Designing a minibinder against a bacterial PAS domain

A surface that mixes oily and charged groups poses an awkward problem: a binder has to cover the first kind without stripping water from the second and leaving them unpartnered. The target here, a PAS domain-containing protein from an unclassified alphaproteobacterium, offers such a site, built from strands and their neighbouring loops and helical residues. The structures and binding effects described below may be plausible, but all are computed rather than measured.

Target sequence: MADMPAQEGSVSAAVGSGTPDERRDIQLAIEHWQRNTWGPDSIPLLDTFDFAPLRERWGHWFLICGNHSIESAVFVSYGAGFAQLLGLAHEPVTDLPCIEQIPVPYRAMFSAGYNRAGSASSPVMLDGTFRFEKRVELYRAVFMPIMLQPNWSKQLIFGSFNRRELGAV

Starting binder: MTEEQREEKARLEKEKIRVLARFADKLFGPQDNGGPSEEDKAAFRAEYAELERQILELEKKILR

In silico complex, binder last:
Amino acid sequence: MADMPAQEGSVSAAVGSGTPDERRDIQLAIEHWQRNTWGPDSIPLLDTFDFAPLRERWGHWFLICGNHSIESAVFVSYGAGFAQLLGLAHEPVTDLPCIEQIPVPYRAMFSAGYNRAGSASSPVMLDGTFRFEKRVELYRAVFMPIMLQPNWSKQLIFGSFNRRELGAV
Amino acid sequence: MTEEQREEKARLEKEKIRVLARFADKLFGPQDNGGPSEEDKAAFRAEYAELERQILELEKKILR
Repeated sequence: MADMPAQEGSVSAAVGSGTPDERRDIQLAIEHWQRNTWGPDSIPLLDTFDFAPLRERWGHWFLICGNHSIESAVFVSYGAGFAQLLGLAHEPVTDLPCIEQIPVPYRAMFSAGYNRAGSASSPVMLDGTFRFEKRVELYRAVFMPIMLQPNWSKQLIFGSFNRRELGAV
Repeated sequence: MTEEQREEKARLEKEKIRVLARFADKLFGPQDNGGPSEEDKAAFRAEYAELERQILELEKKILR
């Protein structure tokens, strides 16, 4: 069991969760975010941030815009993998709050990530498990603030979310 | 704030999101075309700034 990571998220998720690329991808994304800041205590600007390296590695990315609370925030864009994972429309439905489109079990996690990334003005990584009646899902997410323009009062949160069922055959 | 003013502000806010989404499509689309040009970025900034200006003018009227 210590050799196979199927049942826990501590050791095997850190090393060989079957998705070493996912853990590495988030770490690389945070490093990329940091390299794209333009001064101390700044966050990257939307129109100068190079998304290409992140997009090429992520199918489960999202972009959310709103105030400091997720309740009125909306999806601006997201990848097809993210849409499939959460059962969202192929094109973002921007006239409804994003939180209303996110399945209930994941809402607390998205709210925490969105609020914390905005408040800290820095990337936030969240990971853990979701427990359901007959399955457990391992999840990992990153939320990264992006500045639209100086002095803009709304926040943009760019990120990635993935989950997988533990013990799935 | 009148119902008309509330509706107009909501319309302008939705238009800002539409403008942002169009620009985001250029950022996240196939990168073989090099992403948004400097002209695309300038157009986005101008379009977004004009919507912000209209909202600020509306808010000035509401405060009177």

The binder has 64 residues, in two helices joined by a loop. The first helix runs across the target's strands, and the second meets the loops carrying target D47 and L148. Each variant is made from the working design, the best so far, and compared with it. Residues are the binder's unless marked as the target's.

We begin with A21M/F28E/Y48F. Binder A21 grazes target V76, F28 sits against target F51, W61 and F158, and Y48 rests on target L148 and W152, hydrogen bonding to the latter. Computed binding goes down sharply, and no reliable pose emerges. A carboxylate among three aromatic side chains is the obvious suspect, though the other edits may contribute.

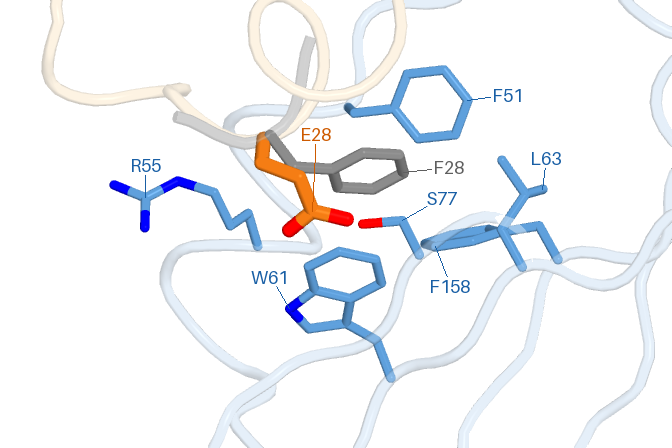
F28E laid onto the earlier pose, with the old side chain gray, the new one orange and target residues, including F51, W61 and F158, blue. These views use one predicted model apiece and draw its polar contacts as dashes; the text follows the consensus of the predictions, so the two can differ.

In K16R/G29E, the original lysine lies near the like charge of target K154, and the loop glycine makes a backbone hydrogen bond to target R55. The prediction is about level, so the starting design stays. Both relationships survive, as one might expect when the charge at 16 is conserved and the bond uses backbone. Elsewhere, binder E13 loses its salt bridge to target K154, while A21 and D25 gain contacts with target V76 and S77.

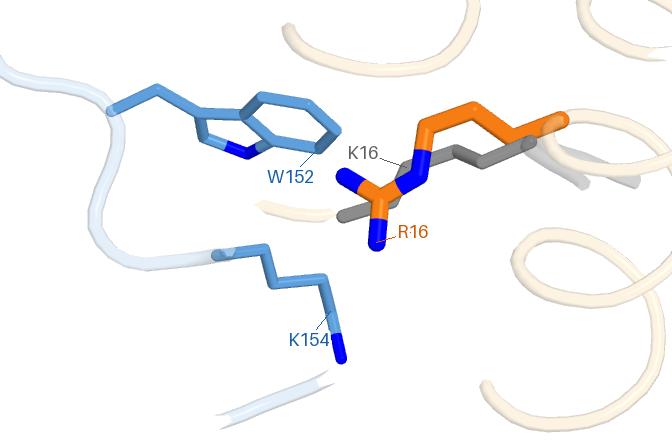
K16R beside target W152 and K154.

L20W/F28M/P30Y/R45S changes the leucine lying on target C65 and V76, the phenylalanine facing the target's aromatic cluster, a proline brushing target R55, and the arginine paired with target D47. This variant is far inferior by the score and cannot be placed with confidence. Tryptophan may be too bulky at 20, and serine cannot keep the salt bridge, but the effects are inseparable.

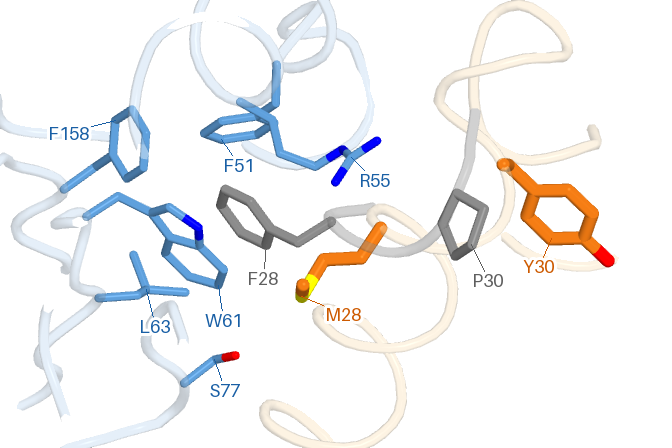
F28M and P30Y laid onto the earlier pose, near target F51, R55, W61 and F158.

Next is E13N/I17M/F23N/F44Y. E13 pairs with target K154, I17 covers target C65, V74 and T94, and both phenylalanines touch target L46, with F23 also on target D47 and F44 on target L148. The set is predicted to diminish binding greatly, leaving the pose uncertain. Giving up a charge pair and nonpolar surface together could account for that.

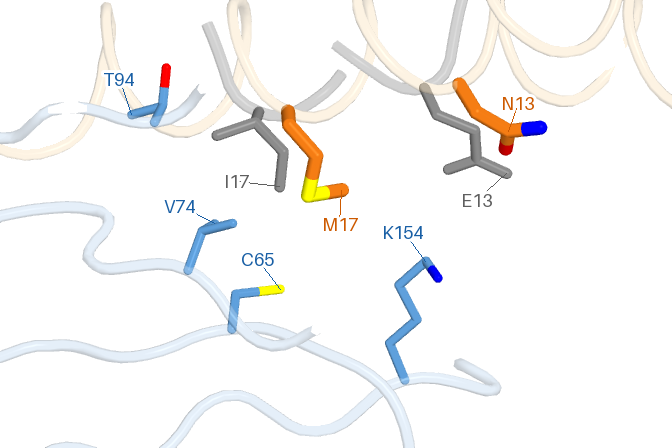
I17M and E13N with target C65, V74, T94 and K154.

L20R/A21L/A24L/Y48E alters three residues facing target V76, of which the alanines make only glancing contact, plus the tyrosine on target L148 and W152. It comes out far behind in the prediction, without a dependable pose. Two charges now stand where nonpolar packing was, and the larger leucines may also hold the helix off the strands.

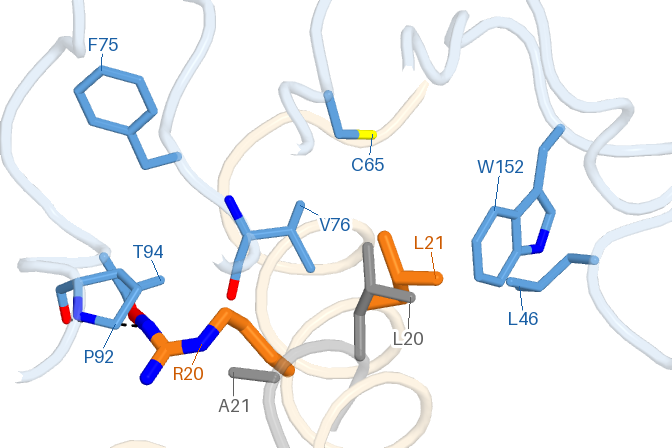
L20R and A21L near target C65, F75, V76 and T94.

With F28I/G29D/R45Y, the contacts involved are the packing in the aromatic cluster, the backbone bond to target R55 and the salt bridge to target D47. Computed binding goes down. I28 keeps target F51 and W61 and bonds to target R55 through backbone, but misses target F158, while D29 hardly reaches that arginine. Y45 hydrogen bonds to target D47 and the backbone of target L148, and leans on target Q149 and W152. These gains apparently do not cover the losses, although no single edit can be blamed.

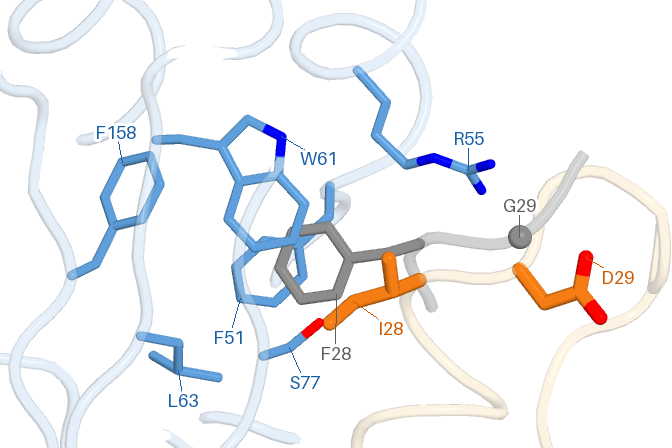
F28I and G29D among target F51, R55, W61 and F158.

K14R/F28E/Y48T replaces a lysine that skims target D95, the ring in the aromatic cluster and the ring on target L148 and W152. It is expected to reduce affinity severely, and the binder finds no convincing placement. Both variants with E28 have now fared badly, which suggests that the cluster rejects charge, but both also changed Y48.

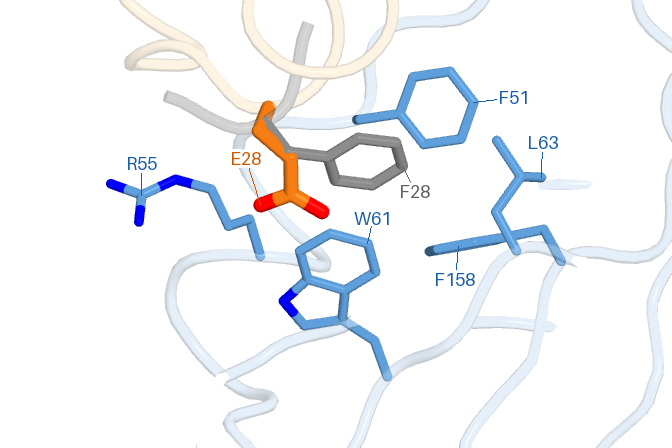
F28E laid onto the earlier pose, facing target F51, W61, L63 and F158.

In L27I/Q31L, the starting leucine touches target L46 and F51, and the glutamine lies on target A52. The score shows no real change, and neither edit is kept. I27 holds the same partners and adds a backbone bond to target R55, while L31 shifts to target R55 and E56. The isomer at 27 seems to do much the same job.

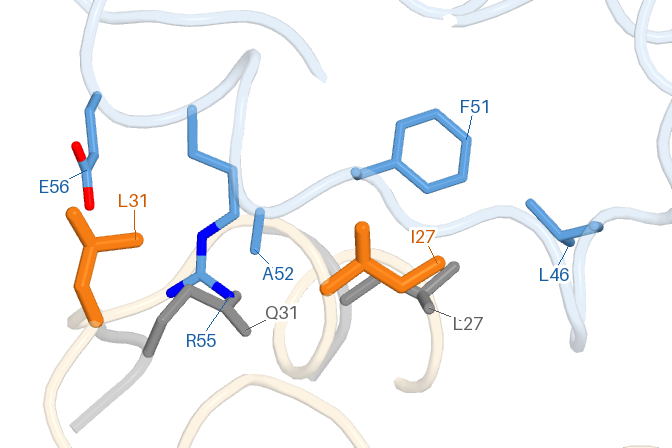
L27I and Q31L with target L46, F51, A52, R55 and E56.

E13R/K14A/I17V acts early in the first helix, on the salt bridge to target K154, the light touch on target D95 and the packing over target C65, V74 and T94. Predicted binding falls steeply, with no trustworthy pose. Arginine would turn attraction to the target lysine into repulsion, and valine would fill less of the patch, so either could matter.

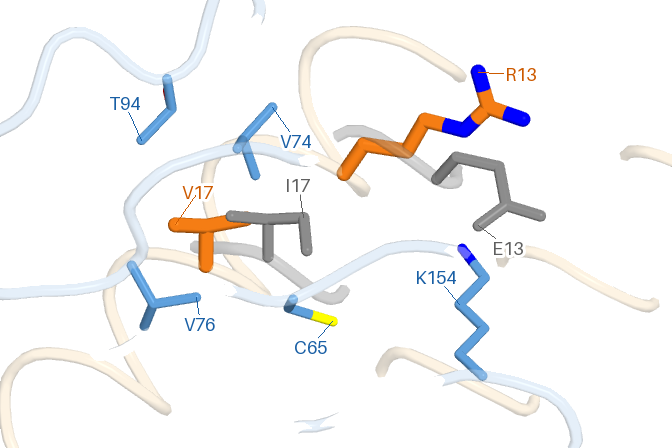
I17V and E13R near target C65, V74, T94 and K154.

L27F/P30Q/R45W exchanges the leucine on target L46 and F51, the proline beside target R55 and the arginine paired with target D47. The variant is inferior by the score. F27 keeps target F51 and gains a backbone bond to target R55 but loses target L46, and Q30 just reaches target A80. W45 lies on target L148 and Q149 with no bond to target D47. F28 picks up target L63, while Y48 stops packing against target W152. A looser hold on target L46 and D47 is one plausible cause.

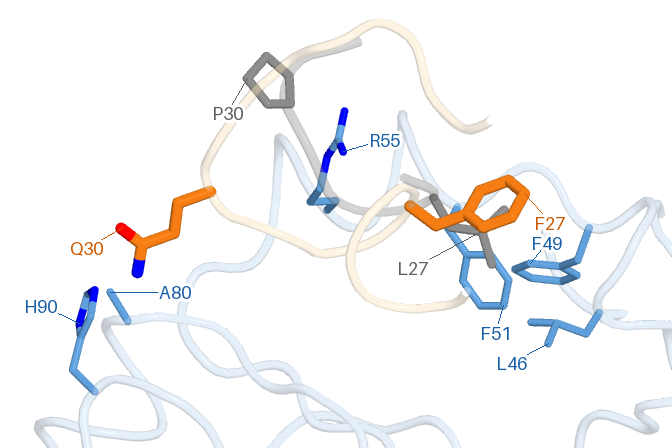
L27F and P30Q with target L46, F51, R55 and A80.

K16Y/F28Y/F44Y puts tyrosine in place of the lysine near target K154, the phenylalanine in the aromatic cluster and the one on target L46 and L148. Computed binding goes down a long way, and the pose is unresolved. The hydroxyls added at 28 and 44 may be costly to bury against nonpolar partners, though the edit at 16 cannot be excluded.

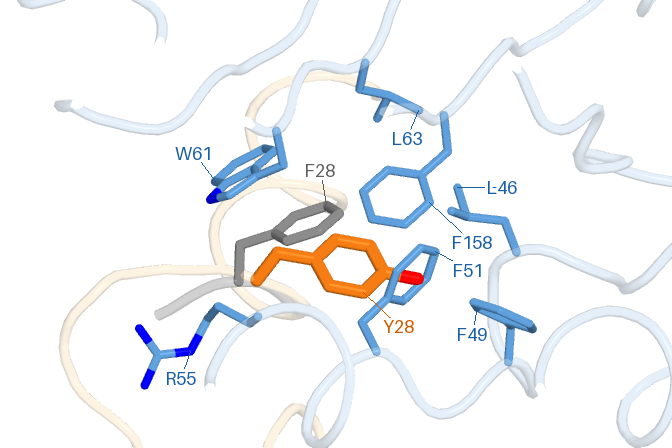
F28Y laid onto the earlier pose, among target F51, W61 and F158.

F28I/R45W/L56F revisits the aromatic cluster and the salt bridge to target D47, and changes a second-helix leucine that has no lasting partner on the target. It comes out ahead in the prediction and becomes the working design. This time I28 reaches target F51, W61 and F158 as well as making the backbone bond to target R55. W45 hydrogen bonds to target D47 while covering target L148 and Q149, and F56 stays off the interface. D25 gains a bond to target S77, and Y48 loses its packing on target W152. An indole can supply both a donor and a broad face, which may suit these loops. Yet I28 and W45 each appeared in a losing variant with less complete contacts, so context probably matters.

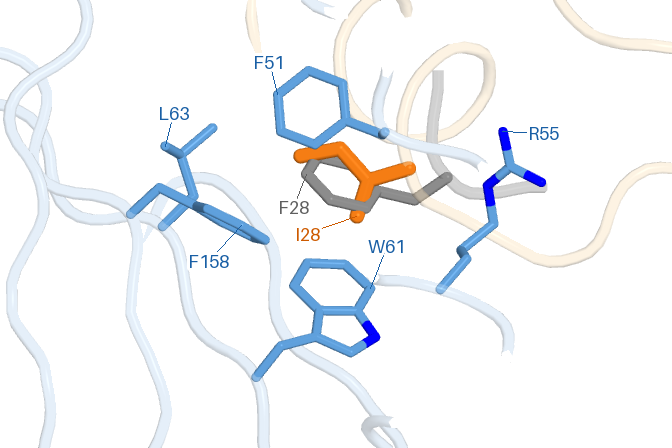
F28I with target F51, R55, W61, L63 and F158.

I17M/Q31Y/K41N changes the isoleucine over target C65, V74 and T94, a glutamine now resting on target R55, and a lysine that lies against target D47 and bonds to its backbone. The combination is predicted to diminish binding heavily, and its placement is in doubt. This is the third large loss involving position 17, hinting that the patch prefers the shape of isoleucine, although other edits came along each time.

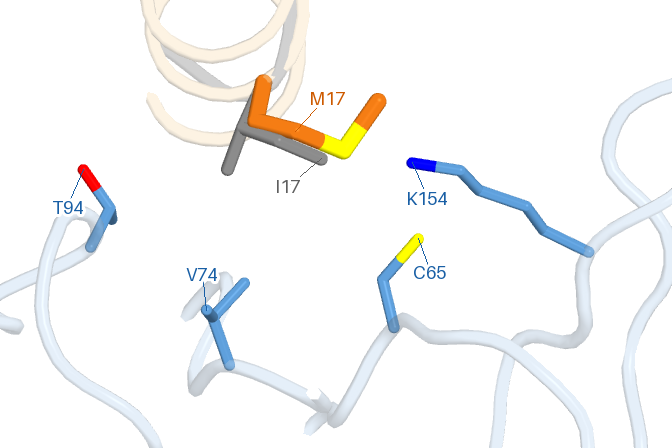
I17M laid onto the earlier pose, beside target C65, V74 and T94.

In A21G/S37T, the alanine has by now settled against target V76, while the loop serine makes no consistent contact. Computed binding goes up, and both edits join the working design. G21 only grazes target V76 and S77, T37 remains off the interface, and L27 gains a backbone bond to target R55. Glycine usually costs a helix some stability, but removing the methyl might let this one seat better on the strands. The contacts alone do not settle the reason.

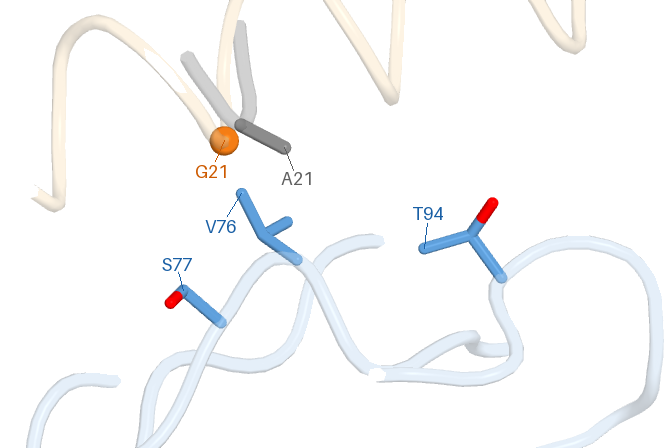
A21G opposite target V76, S77 and T94.

I28F/W45R restores two starting residues, replacing the isoleucine in the aromatic cluster and the tryptophan on target D47, L148 and Q149. The variant comes out behind in the prediction. F28 touches all three aromatics and also target L46, but lacks the backbone bond to target R55. R45 recovers its salt bridge and gives up the loop packing. With F56 unchanged, this supports I28 and W45 as a pair, without telling us which matters more.

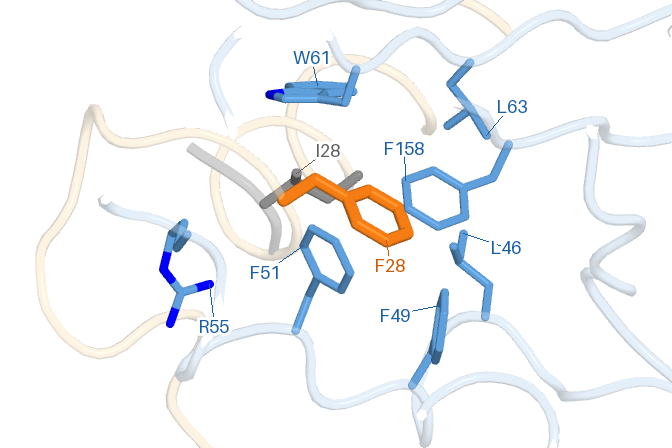
I28F with target L46, F51, R55, W61 and F158.

K14R/I28Q/G29A edits the lysine lying on target D95, the isoleucine against target F51, W61 and F158, and a glycine now only brushing target R55. It is far inferior by the score, and no clear pose is found. An amide in the aromatic cluster would probably lose its water without finding partners, in keeping with the variants carrying glutamate or tyrosine there.

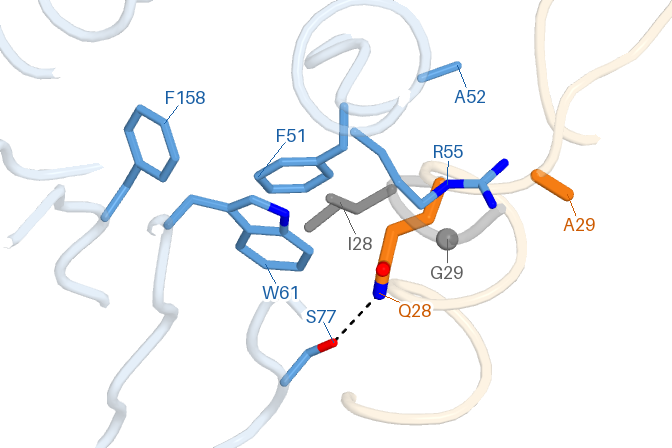
I28Q and G29A near target F51, R55, W61 and F158.

F23Y/K41V centres on target D47, which both old side chains touch. F23 also meets target L46, and K41 bonds to the aspartate's backbone. Predicted binding is essentially unchanged, so the working design stands. Y23 keeps target L46 and hydrogen bonds to target D47, whereas V41 scarcely reaches it. One bond gained and another lost may roughly cancel.

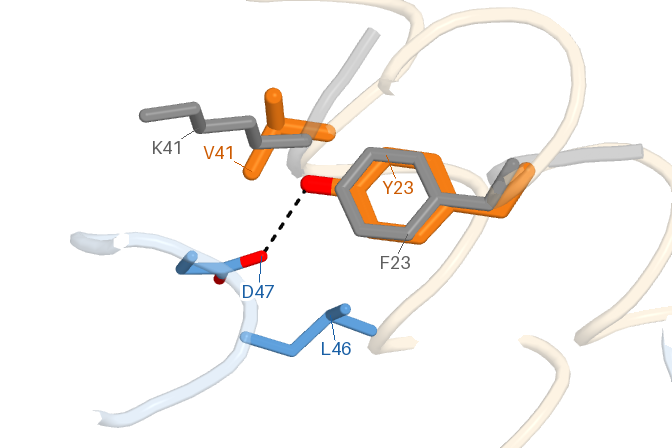
F23Y and K41V beside target L46 and D47.

G21A/I28F/A43R/W45R reverts the glycine by target V76 and S77, the isoleucine in the cluster and the tryptophan on the target's loops, and changes an alanine outside the interface. It is expected to reduce affinity greatly. A21 skims target V76, F28 contacts the aromatics without the bond to target R55, R45 pairs with target D47, and R43 finds no regular partner. K14 leaves target D95, although L20 and F44 regain target C65 and L46 respectively. The loss exceeds that of the double reversion, which fits a benefit from glycine at 21, but R43 could also be responsible.

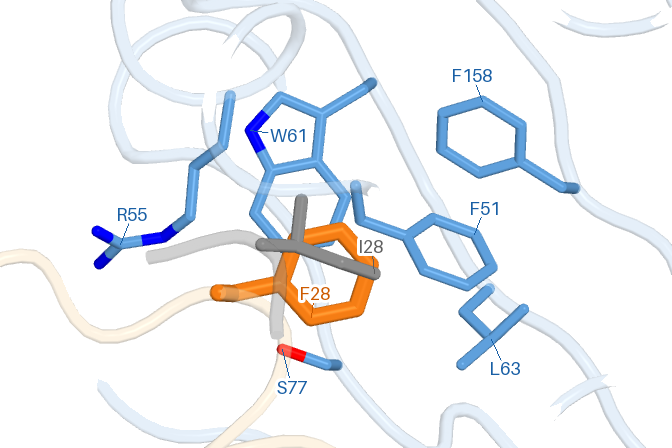
I28F among target F51, R55, W61, S77 and F158.

K14V/G29E/L63A/R64Q changes the lysine on target D95, the glycine at the edge of target R55, and two C-terminal residues that make no lasting contact. The set is predicted to boost binding and becomes the working design. V14 still rests on target D95, and E29 both lies against target W61 and hydrogen bonds to it. L27 gains packing with target D47 as W45 loses it, and gives up its own backbone bond to target R55. A glutamate accepting a bond from the indole is an attractive explanation, but E29 made no such contact in the earlier, level variant, and here it comes with three other edits.

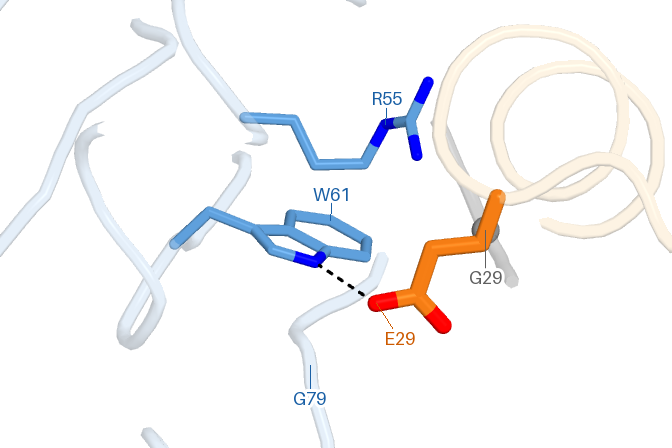
G29E with target R55, W61 and G79.

That design is the best overall, far ahead of the start in the prediction and with a confidently modelled interface. It carries K14V/A21G/F28I/G29E/S37T/R45W/L56F/L63A/R64Q.

Final binder: MTEEQREEKARLEVEKIRVLGRFADKLIEPQDNGGPTEEDKAAFWAEYAELERQIFELEKKIAQ

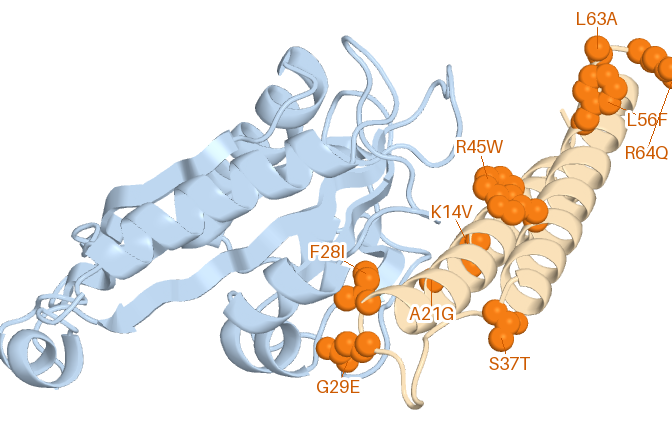
The whole final complex, with the target pale blue, the binder pale orange and the side chains that differ from the start as orange spheres.

For this target, the predictions favor an aliphatic stripe along the first helix: I17 on target C65, V74, V76 and T94, L20 on target V76, leucine or isoleucine at 27 on target L46 and F51, and I28 against target F51, W61 and F158. They favor a very small residue at 21, where the helix crosses the strands. Aromatics cover the target's loops, with F23 on target D47, F44 and Y48 on target L148, and W45, best in company with I28, combining packing with a bond to target D47. Polar groups complete the interface where they have partners: D25 with target S77, E29 with target W61, and K41 with the backbone of target D47.

The predictions disfavor charged or polar side chains at 28, departures from isoleucine at 17, bulk or charge at 20, large residues at 21, a hydroxyl added at 44, and replacement of Y48. All of these warnings come from variants with several edits, so the firmest are those that recur, above all keeping polar side chains out of the target's aromatic cluster.